Target, a DUF6318 domain-containing protein from Cellulosimicrobium: MERDDAEGAAAAAEYFLELYPYVMATGDTADWEAMSHSQCDTCSDFLEQARTISLRDDVFSGGTVAATVDEPGRYVRDEATGLQPLDLTFEQEPISIVDRDGAEVFSTSMESDTRRVEMGTLDGEWIVVTIGEIPS

Starting antibody Fv: VH: DVQLQESGPSLVKPSQTLSLTCSVTGDSITIDAWSWIRKFPGNRLEYMGYVFDIFAIHYNPSLKSRISITRDTSKNQYYLDLNSVTTEDTATYYCANYPLDYWGQGTLVTVSA VL: DIVLTQSPATLSVTPGNSVSLSCRASQSVSNKLHWYQQKSHESPRLLIKAATTLESGIPSRFSGSGSGTDFTLSINSVETEDFGMYFCQQQSTLPFTFGGGTKLEIK

In silico complex, binder last:
Amino acid sequence: MERDDAEGAAAAAEYFLELYPYVMATGDTADWEAMSHSQCDTCSDFLEQARTISLRDDVFSGGTVAATVDEPGRYVRDEATGLQPLDLTFEQEPISIVDRDGAEVFSTSMESDTRRVEMGTLDGEWIVVTIGEIPS
Amino acid sequence: DVQLQESGPSLVKPSQTLSLTCSVTGDSITIDAWSWIRKFPGNRLEYMGYVFDIFAIHYNPSLKSRISITRDTSKNQYYLDLNSVTTEDTATYYCANYPLDYWGQGTLVTVSA
Amino acid sequence: DIVLTQSPATLSVTPGNSVSLSCRASQSVSNKLHWYQQKSHESPRLLIKAATTLESGIPSRFSGSGSGTDFTLSINSVETEDFGMYFCQQQSTLPFTFGGGTKLEIK
Repeated sequence: MERDDAEGAAAAAEYFLELYPYVMATGDTADWEAMSHSQCDTCSDFLEQARTISLRDDVFSGGTVAATVDEPGRYVRDEATGLQPLDLTFEQEPISIVDRDGAEVFSTSMESDTRRVEMGTLDGEWIVVTIGEIPS
Repeated sequence: DVQLQESGPSLVKPSQTLSLTCSVTGDSITIDAWSWIRKFPGNRLEYMGYVFDIFAIHYNPSLKSRISITRDTSKNQYYLDLNSVTTEDTATYYCANYPLDYWGQGTLVTVSA
Repeated sequence: DIVLTQSPATLSVTPGNSVSLSCRASQSVSNKLHWYQQKSHESPRLLIKAATTLESGIPSRFSGSGSGTDFTLSINSVETEDFGMYFCQQQSTLPFTFGGGTKLEIK
């Protein structure tokens, strides 16, 4: 896959966000960690979240993410940072987290929103450097 | 034995950003969702929103263009930013867990010129 | 937004008597209706969750009933420590909303 074009960055970012329910449900953080820049605080917070859920015997279910970058070619690299910004629109199926006694801890309904992701490269592979809300 | 404590300014000028911190002790914020609520003069309570993680963030539609709720798991804190405040934002602000079982003590914020 | 209407706005009672506080929702909230007490200069305290479940540490003189749109908080044999504000709150639909409150005061 072409690592320096917006199409390649978009595909990597979409894949990364779509890992969410697998990582939360299983605690298997390897792929998420491998694609996370060491300074991505949001990425690290998620790793800690997924590991903690696994260790506490909470049960995560649902949460399938379908993420899309509309027209990736309209995004240009930031000259100062060299990072590729992308706005991802996602739909997420409801999530449910219950404790070991079956009591509800947290749940959502079907959601749709947009996040800004900044992509960089490491050893020829796309990695996620930041994830955040769209500035208003 | 979870405890929440609000901190921040008690006086903010109109048009500025109101920024509050909730410090959580006795449990990690990492796997729970965390809320902000405010109480206006006259005993009206308003749910402002919550943060769980980067995907599950919700804001009251009445505040959506002005509100941000974020977290920092390394400090075990989460935050409220409310932009472009007016005197109508004068209220006691509470942090609480998502299902509203545990509340902080509240902090009065007055918006005045 | 789901509107929660609490009645009465003020309820005067002599200690030892029993009272009921009403909360009506503009649409069904199933059992996702919660009751809070707030005394002067204190934070809200959860009394009843999910319409009927008494929160740990809350005296058994408090009870909740109802589902859907009509909910009641009952206090059997009111004690002087019970005076203050009572709020219902729904967690069925975002944004979560609160009722306007009932002030329970000494007669």

The site combined helical residues, including Tyr20, Phe46 and Gln49, with strand residues such as Gln92, Phe106 and Arg115. The starting antibody met it through VH, chiefly CDR-H2. All structures and outcomes here were computed, and none came from an assay. Numbering is sequential along each chain. Antibody residues carry VH or VL, and unlabelled residues belong to the target.

Step 1. With VH p.Ile31Phe and p.Ile54Val, affinity was predicted to fall below that of the start. VH Ile31 had rested against Thr52, Ile53 and Arg56, whereas phenylalanine kept only Thr52, perhaps because a rigid ring fitted this helix poorly. VH Val54 traded packing against Arg115 for Phe46, and VH Asp53 lost its hydrogen bond to Gln49.

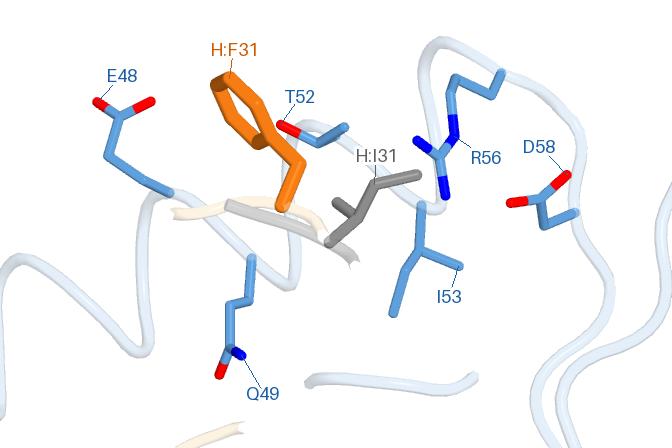
VH p.Ile31Phe, old side chain gray and new orange, with target residues including Thr52, Ile53 and Arg56 in blue. Each close-up shows one of several predicted models, with close polar atoms joined by dashes; only those that persist from model to model count as bonds in the text.

Step 2. VH p.Phe52Tyr and p.Phe55Ser were evaluated together, and the predicted effect on binding was strongly unfavorable. VH Tyr52 lost Met24, Ile95 and Ile97, nonpolar neighbors that may have tolerated its hydroxyl badly. VH Phe55 had lain among Leu17, Tyr20, Val65, Phe90 and Gln92; serine kept only Phe90, and the backbone hydrogen bond to Arg115 disappeared.

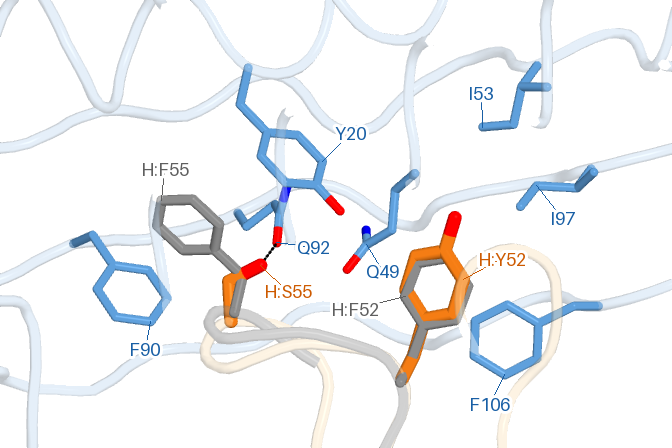
VH p.Phe52Tyr and p.Phe55Ser with Tyr20, Phe90, Ile97 and Phe106.

Step 3. The VH p.Phe55Leu and p.Ile57Val form was modelled to grip about as tightly as the start, which remained the running best. VH Leu55 met Leu17, Tyr20, Phe46 and Phe90, suggesting that an aliphatic side chain could also serve this hydrophobic pocket. The shorter VH Val57 only grazed its former partner, Glu133.

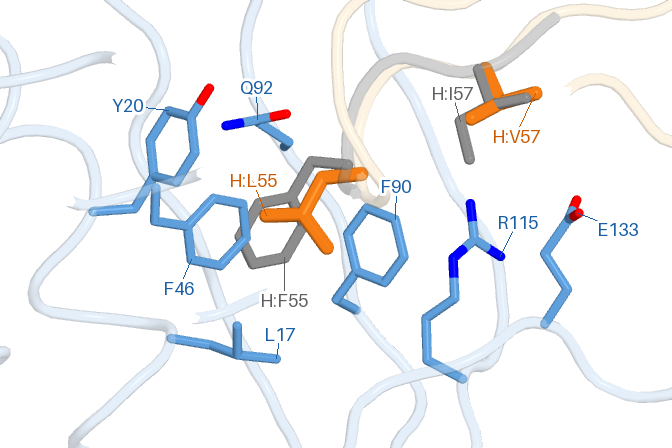
VH p.Phe55Leu and p.Ile57Val with Leu17, Phe46, Phe90 and Glu133.

Step 4. For VH p.Asp53Ser and p.Tyr98His, the computed binding verdict was unfavorable. VH Asp53 had hydrogen-bonded to Tyr20 and Gln49, and serine seemed too short to do so. VH His98 still touched Phe106. New backbone bonds from VH Thr30 and VH Phe52 to Gln49 evidently did not compensate.

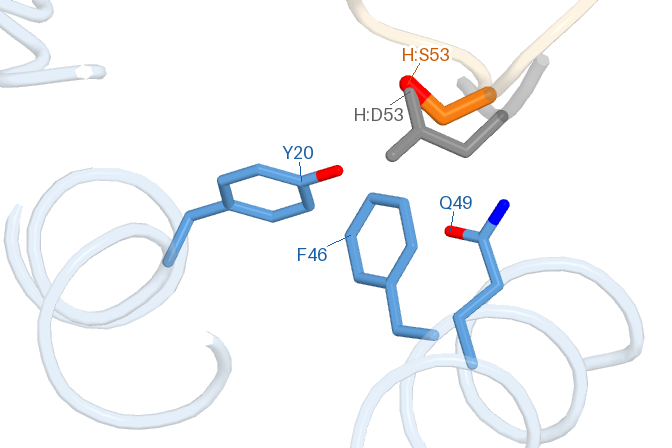
VH p.Asp53Ser with Tyr20, Phe46 and Gln49.

Step 5. VH p.Asp32Met and p.Ile57Tyr gave a poorer predicted binder than the running best. VH position 32 scarcely reached the target with either residue. VH Tyr57 gained hydrogen bonds to Arg115 and Glu133, while VH Tyr59 lost its packing against Glu133 and VH Ile31 left Ile53. These mixed changes did not clearly explain the decline.

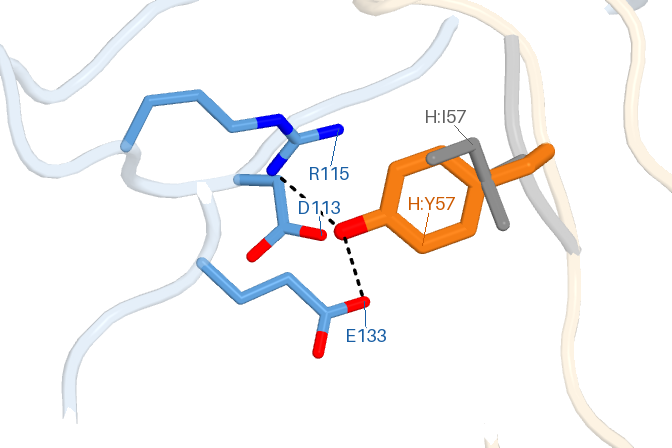
VH p.Ile57Tyr with Asp113, Arg115 and Glu133.

Step 6. The VH p.Thr30Leu and p.Pro99Asn mutant was expected to bind more avidly, and became the running best. VH Leu30 stayed against Glu48 and Gln49 and added a backbone bond to Gln49. Where proline had made no steady contact, VH Asn99 hydrogen-bonded to the backbone of Glu104 and Val105, and neighboring VH Tyr98 now bonded to that of Ser107. Together these gains probably outweighed contacts lost by VH Ile31 and VH Asp53.

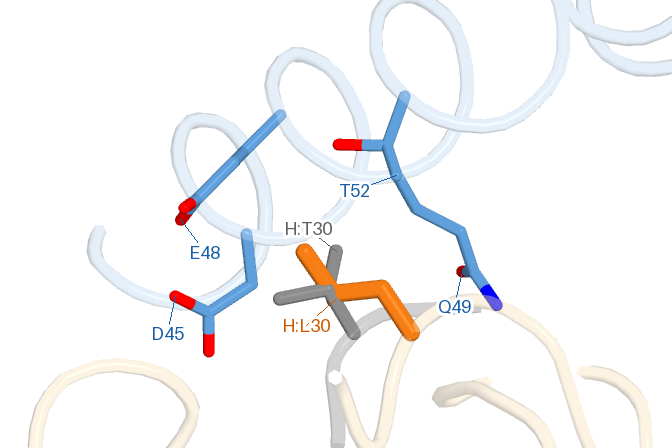
VH p.Thr30Leu with Glu48, Gln49 and Thr52.

Step 7. With VH p.Ala56Asn and VL p.Gln91Ser added, predicted affinity rose, and both were carried forward. VH Ala56 had touched Phe106; asparagine, whose amide both donates and accepts hydrogen bonds, instead engaged Tyr20 and Gln92. VL position 91 had no steady target contact before or after, so the VH substitution was the likelier cause, though it was not tested alone.

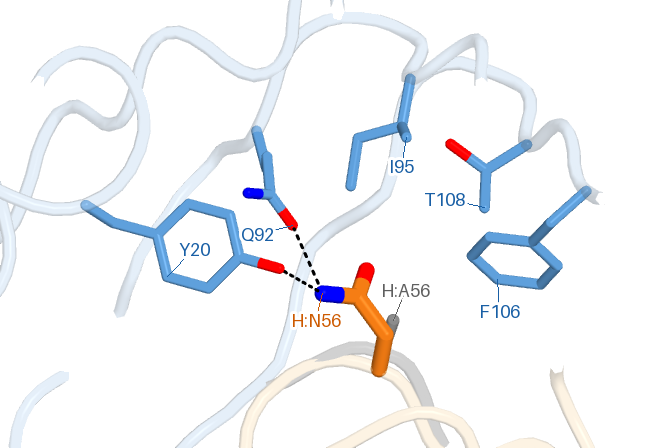
VH p.Ala56Asn with Tyr20, Gln92 and Phe106.

Step 8. VH p.Leu30Asn and p.Ile54Gln were evaluated, and the computed call was strongly unfavorable. VH Asn30 lost Glu48 and the backbone bond to Gln49. VH Gln54 kept Thr42 but left Ile131 and Gly132, a surface that probably preferred a branched nonpolar side chain. The backbone bond from VH Phe55 to Arg115 also went.

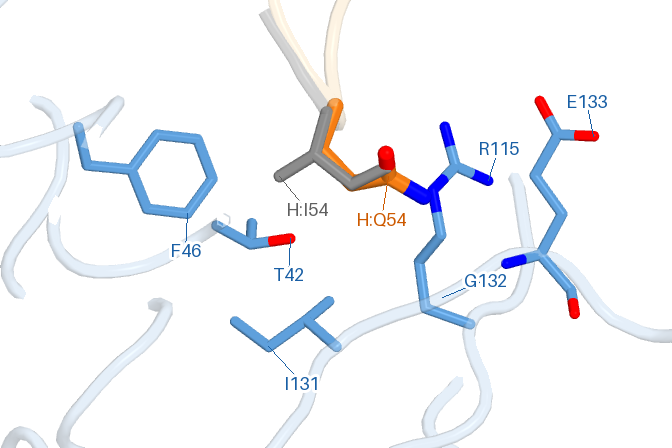
VH p.Ile54Gln with Thr42, Arg115, Ile131 and Gly132.

Step 9. The VH p.Ile54Leu and p.Asn99Lys form was predicted to grip less tightly than the running best. VH Leu54 kept the isoleucine's partners and added Phe46, and VH Lys99 still bonded to the Glu104 backbone, so local contacts offered little explanation. The cost may have been indirect, since VH Phe52 lost Met24 and VH Phe55 lost Trp32.

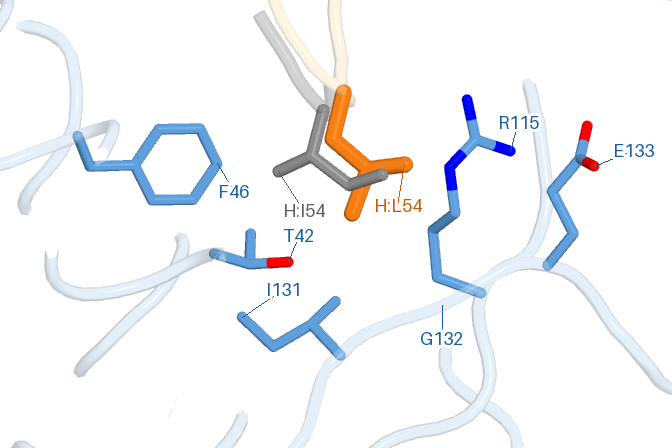
VH p.Ile54Leu with Thr42, Phe46, Arg115 and Ile131.

Step 10. For VH p.Tyr50Val and p.Tyr98Val, the predicted verdict was unfavorable. Both valines still touched Phe106, though presumably with less surface than the rings had offered. Lacking a hydroxyl, VH Val98 also gave up the hydrogen bond to the Ser107 backbone.

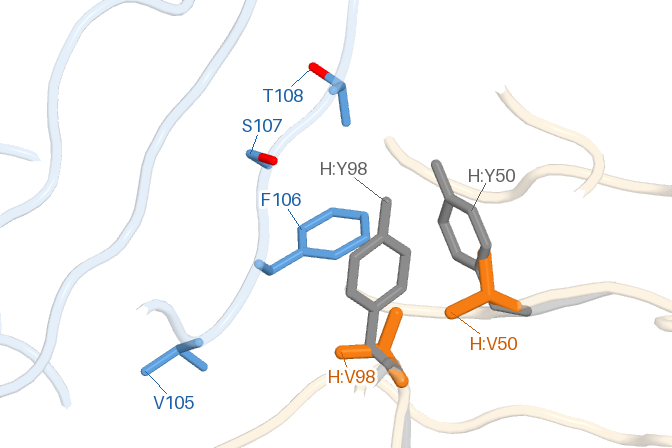
VH p.Tyr50Val and p.Tyr98Val with Phe106 and Ser107.

Step 11. VH p.Phe55Thr and p.Asn99Leu left predicted binding about on par with the running best, and were not kept. VH Thr55 met only Phe46 and Phe90, giving up Leu17, Tyr20, Trp32, Ile131 and the bond to Arg115. VH Leu99 leaned against Glu104 without hydrogen-bonding. VH Asp53 and VH Ile54 gained Phe46, but the contacts did not fully explain why such losses were tolerated.

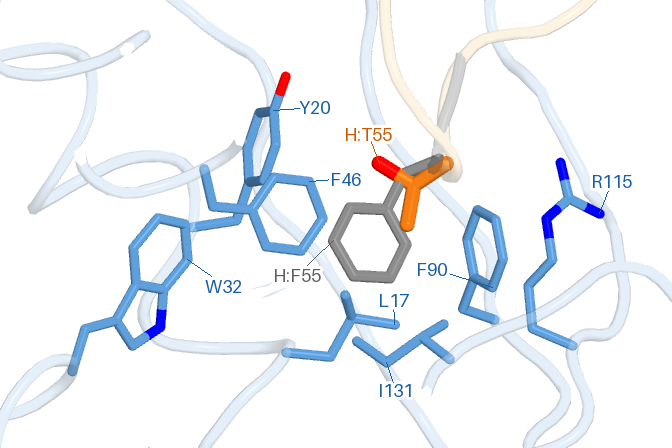
VH p.Phe55Thr with Leu17, Trp32, Phe46 and Phe90.

Step 12. The VH p.Asp27His and p.Ile31Tyr mutant was expected to bind less avidly than the running best. VH Asp27 had formed a salt bridge with Arg56, whereas histidine made no lasting contact. VH Tyr31 kept Arg56 and reached Thr52, which VH Leu30 lost. Either the missing charge pair or crowding by the ring could have been responsible.

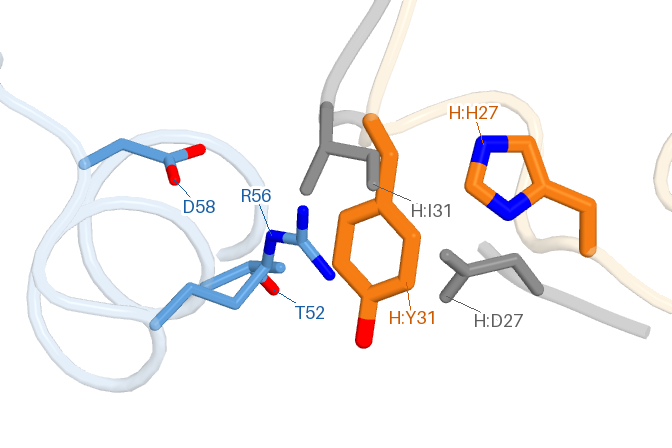
VH p.Asp27His and p.Ile31Tyr with Thr52, Arg56 and Asp58.

Step 13. With VH p.Asp53Asn and p.Ile57Phe, affinity was predicted to rise, and this design became the running best. VH Asn53 kept the hydrogen bond to Tyr20 and regained one to Gln49; a neutral amide may have been easier to bury than a carboxylate. VH Phe57 kept Glu133 and added Arg115, whose flat, charged end can favor an aromatic neighbor. VH Arg71 exchanged its bond to Gln49 for a salt bridge with Asp45.

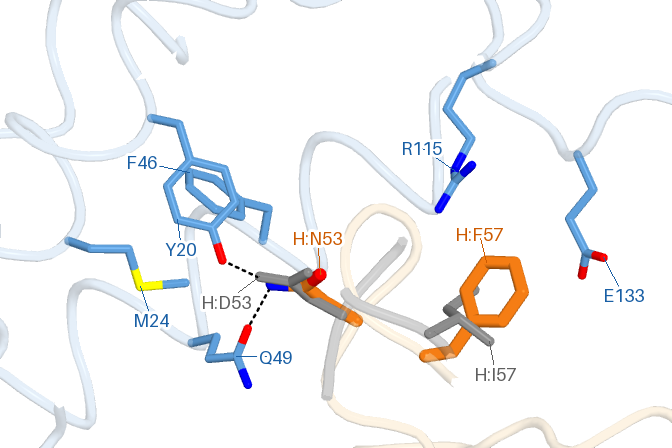
VH p.Asp53Asn and p.Ile57Phe with Tyr20, Gln49, Arg115 and Glu133.

Step 14. VH p.Ile54Gln and p.Asn56Leu were evaluated, and the prediction was strongly unfavorable. VH Gln54 hydrogen-bonded to Thr42 but again abandoned Ile131 and Gly132. VH Leu56 could not keep the bonds to Tyr20 and Gln92, and lay against Ile95, Phe106 and Thr108 instead. Each position had apparently received the wrong polarity for its surroundings.

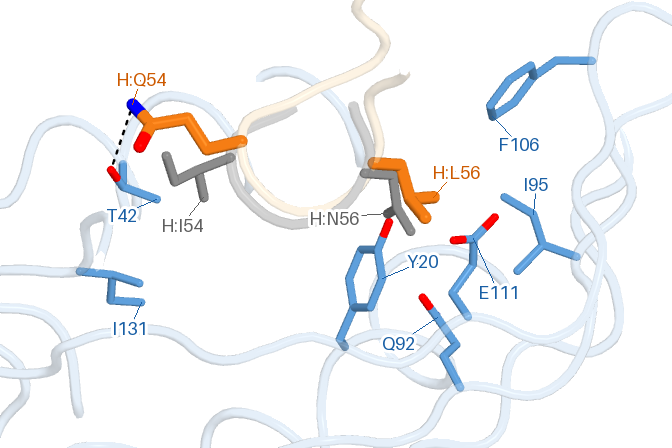
VH p.Ile54Gln and p.Asn56Leu with Tyr20, Thr42, Gln92 and Ile131.

Step 15. The VH p.Asn53Leu and p.Asn56Arg form was modelled to grip far less tightly than the running best. VH Leu53 sat against Tyr20, Phe46 and Gln49 without hydrogen-bonding. VH Arg56 bonded to Gln92, Thr108 and the backbone of Glu93 and Ser109, but left Tyr20. Depriving that tyrosine of both amide partners may have cost more than the new bonds returned.

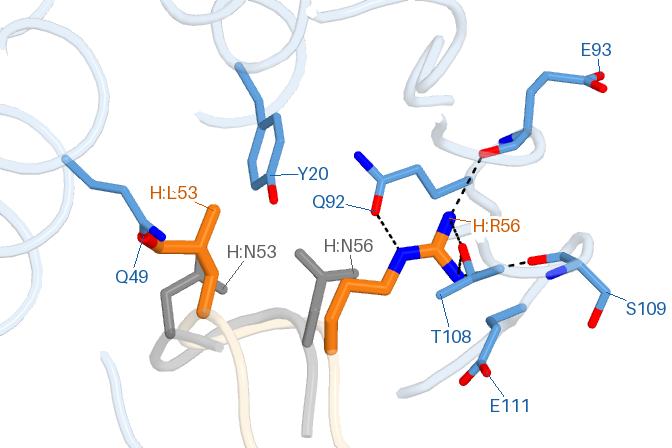
VH p.Asn53Leu and p.Asn56Arg with Tyr20, Gln49, Gln92 and Thr108.

Step 16. For VH p.Phe55Glu and p.Phe57Gly, the computed verdict was strongly unfavorable. VH Glu55 retained only Phe46, and its charge probably suited the hydrophobic pocket poorly. With no side chain, VH Gly57 lost Arg115 and Glu133, and the bond from VH Tyr59 to Glu133 also vanished.

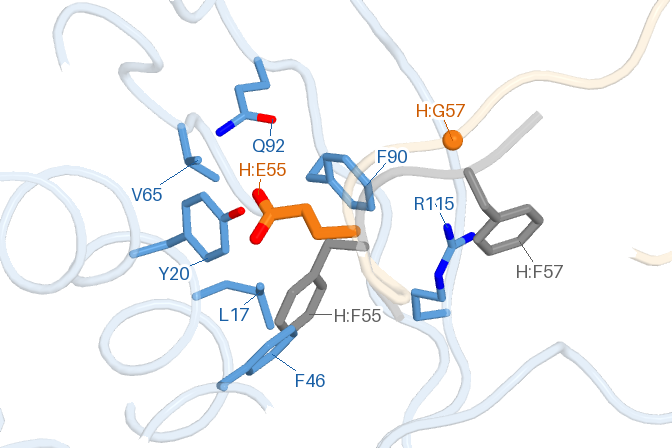
VH p.Phe55Glu and p.Phe57Gly with Leu17, Tyr20, Phe46 and Arg115.

The best design overall came from step 13. It carried VH p.Thr30Leu, p.Asp53Asn, p.Ala56Asn, p.Ile57Phe and p.Pro99Asn, plus VL p.Gln91Ser. Its interface was modelled with confidence, and it was predicted to bind far better than the start.

Final design: VH: DVQLQESGPSLVKPSQTLSLTCSVTGDSILIDAWSWIRKFPGNRLEYMGYVFNIFNFHYNPSLKSRISITRDTSKNQYYLDLNSVTTEDTATYYCANYNLDYWGQGTLVTVSA VL: DIVLTQSPATLSVTPGNSVSLSCRASQSVSNKLHWYQQKSHESPRLLIKAATTLESGIPSRFSGSGSGTDFTLSINSVETEDFGMYFCQQSSTLPFTFGGGTKLEIK

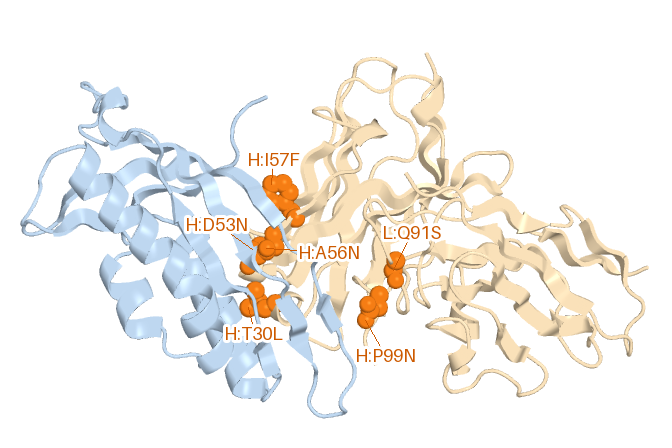
The final complex, target pale blue and antibody pale orange, with side chains changed from the start as orange spheres.

Because substitutions came in pairs, preferences at single positions remained inferences. The predictions favored an interface carried by CDR-H2, with nonpolar and polar side chains alternating: VH Phe52 against Met24, Ile97 and Phe106; VH Asn53 bonding to Tyr20 and Gln49; VH Ile54 against Ile131 and Gly132; VH Asn56 bonding to Tyr20 and Gln92; and VH Phe57 beside Arg115. VH Phe55 occupied the hydrophobic pocket, although designs with leucine or threonine there held level. Around this core, the predictions favored an acid at VH 27 for Arg56, aliphatic residues at VH 30 and 31, tyrosines at VH 50 and 98 around Phe106, and an amide at VH 99 for the Glu104 backbone.

The designs they disfavored most put glutamine at VH 54, put serine or glutamate at VH 55, or replaced the amides around Tyr20 with leucine or arginine. Both designs with an aromatic ring at VH 31 were also predicted to bind less well.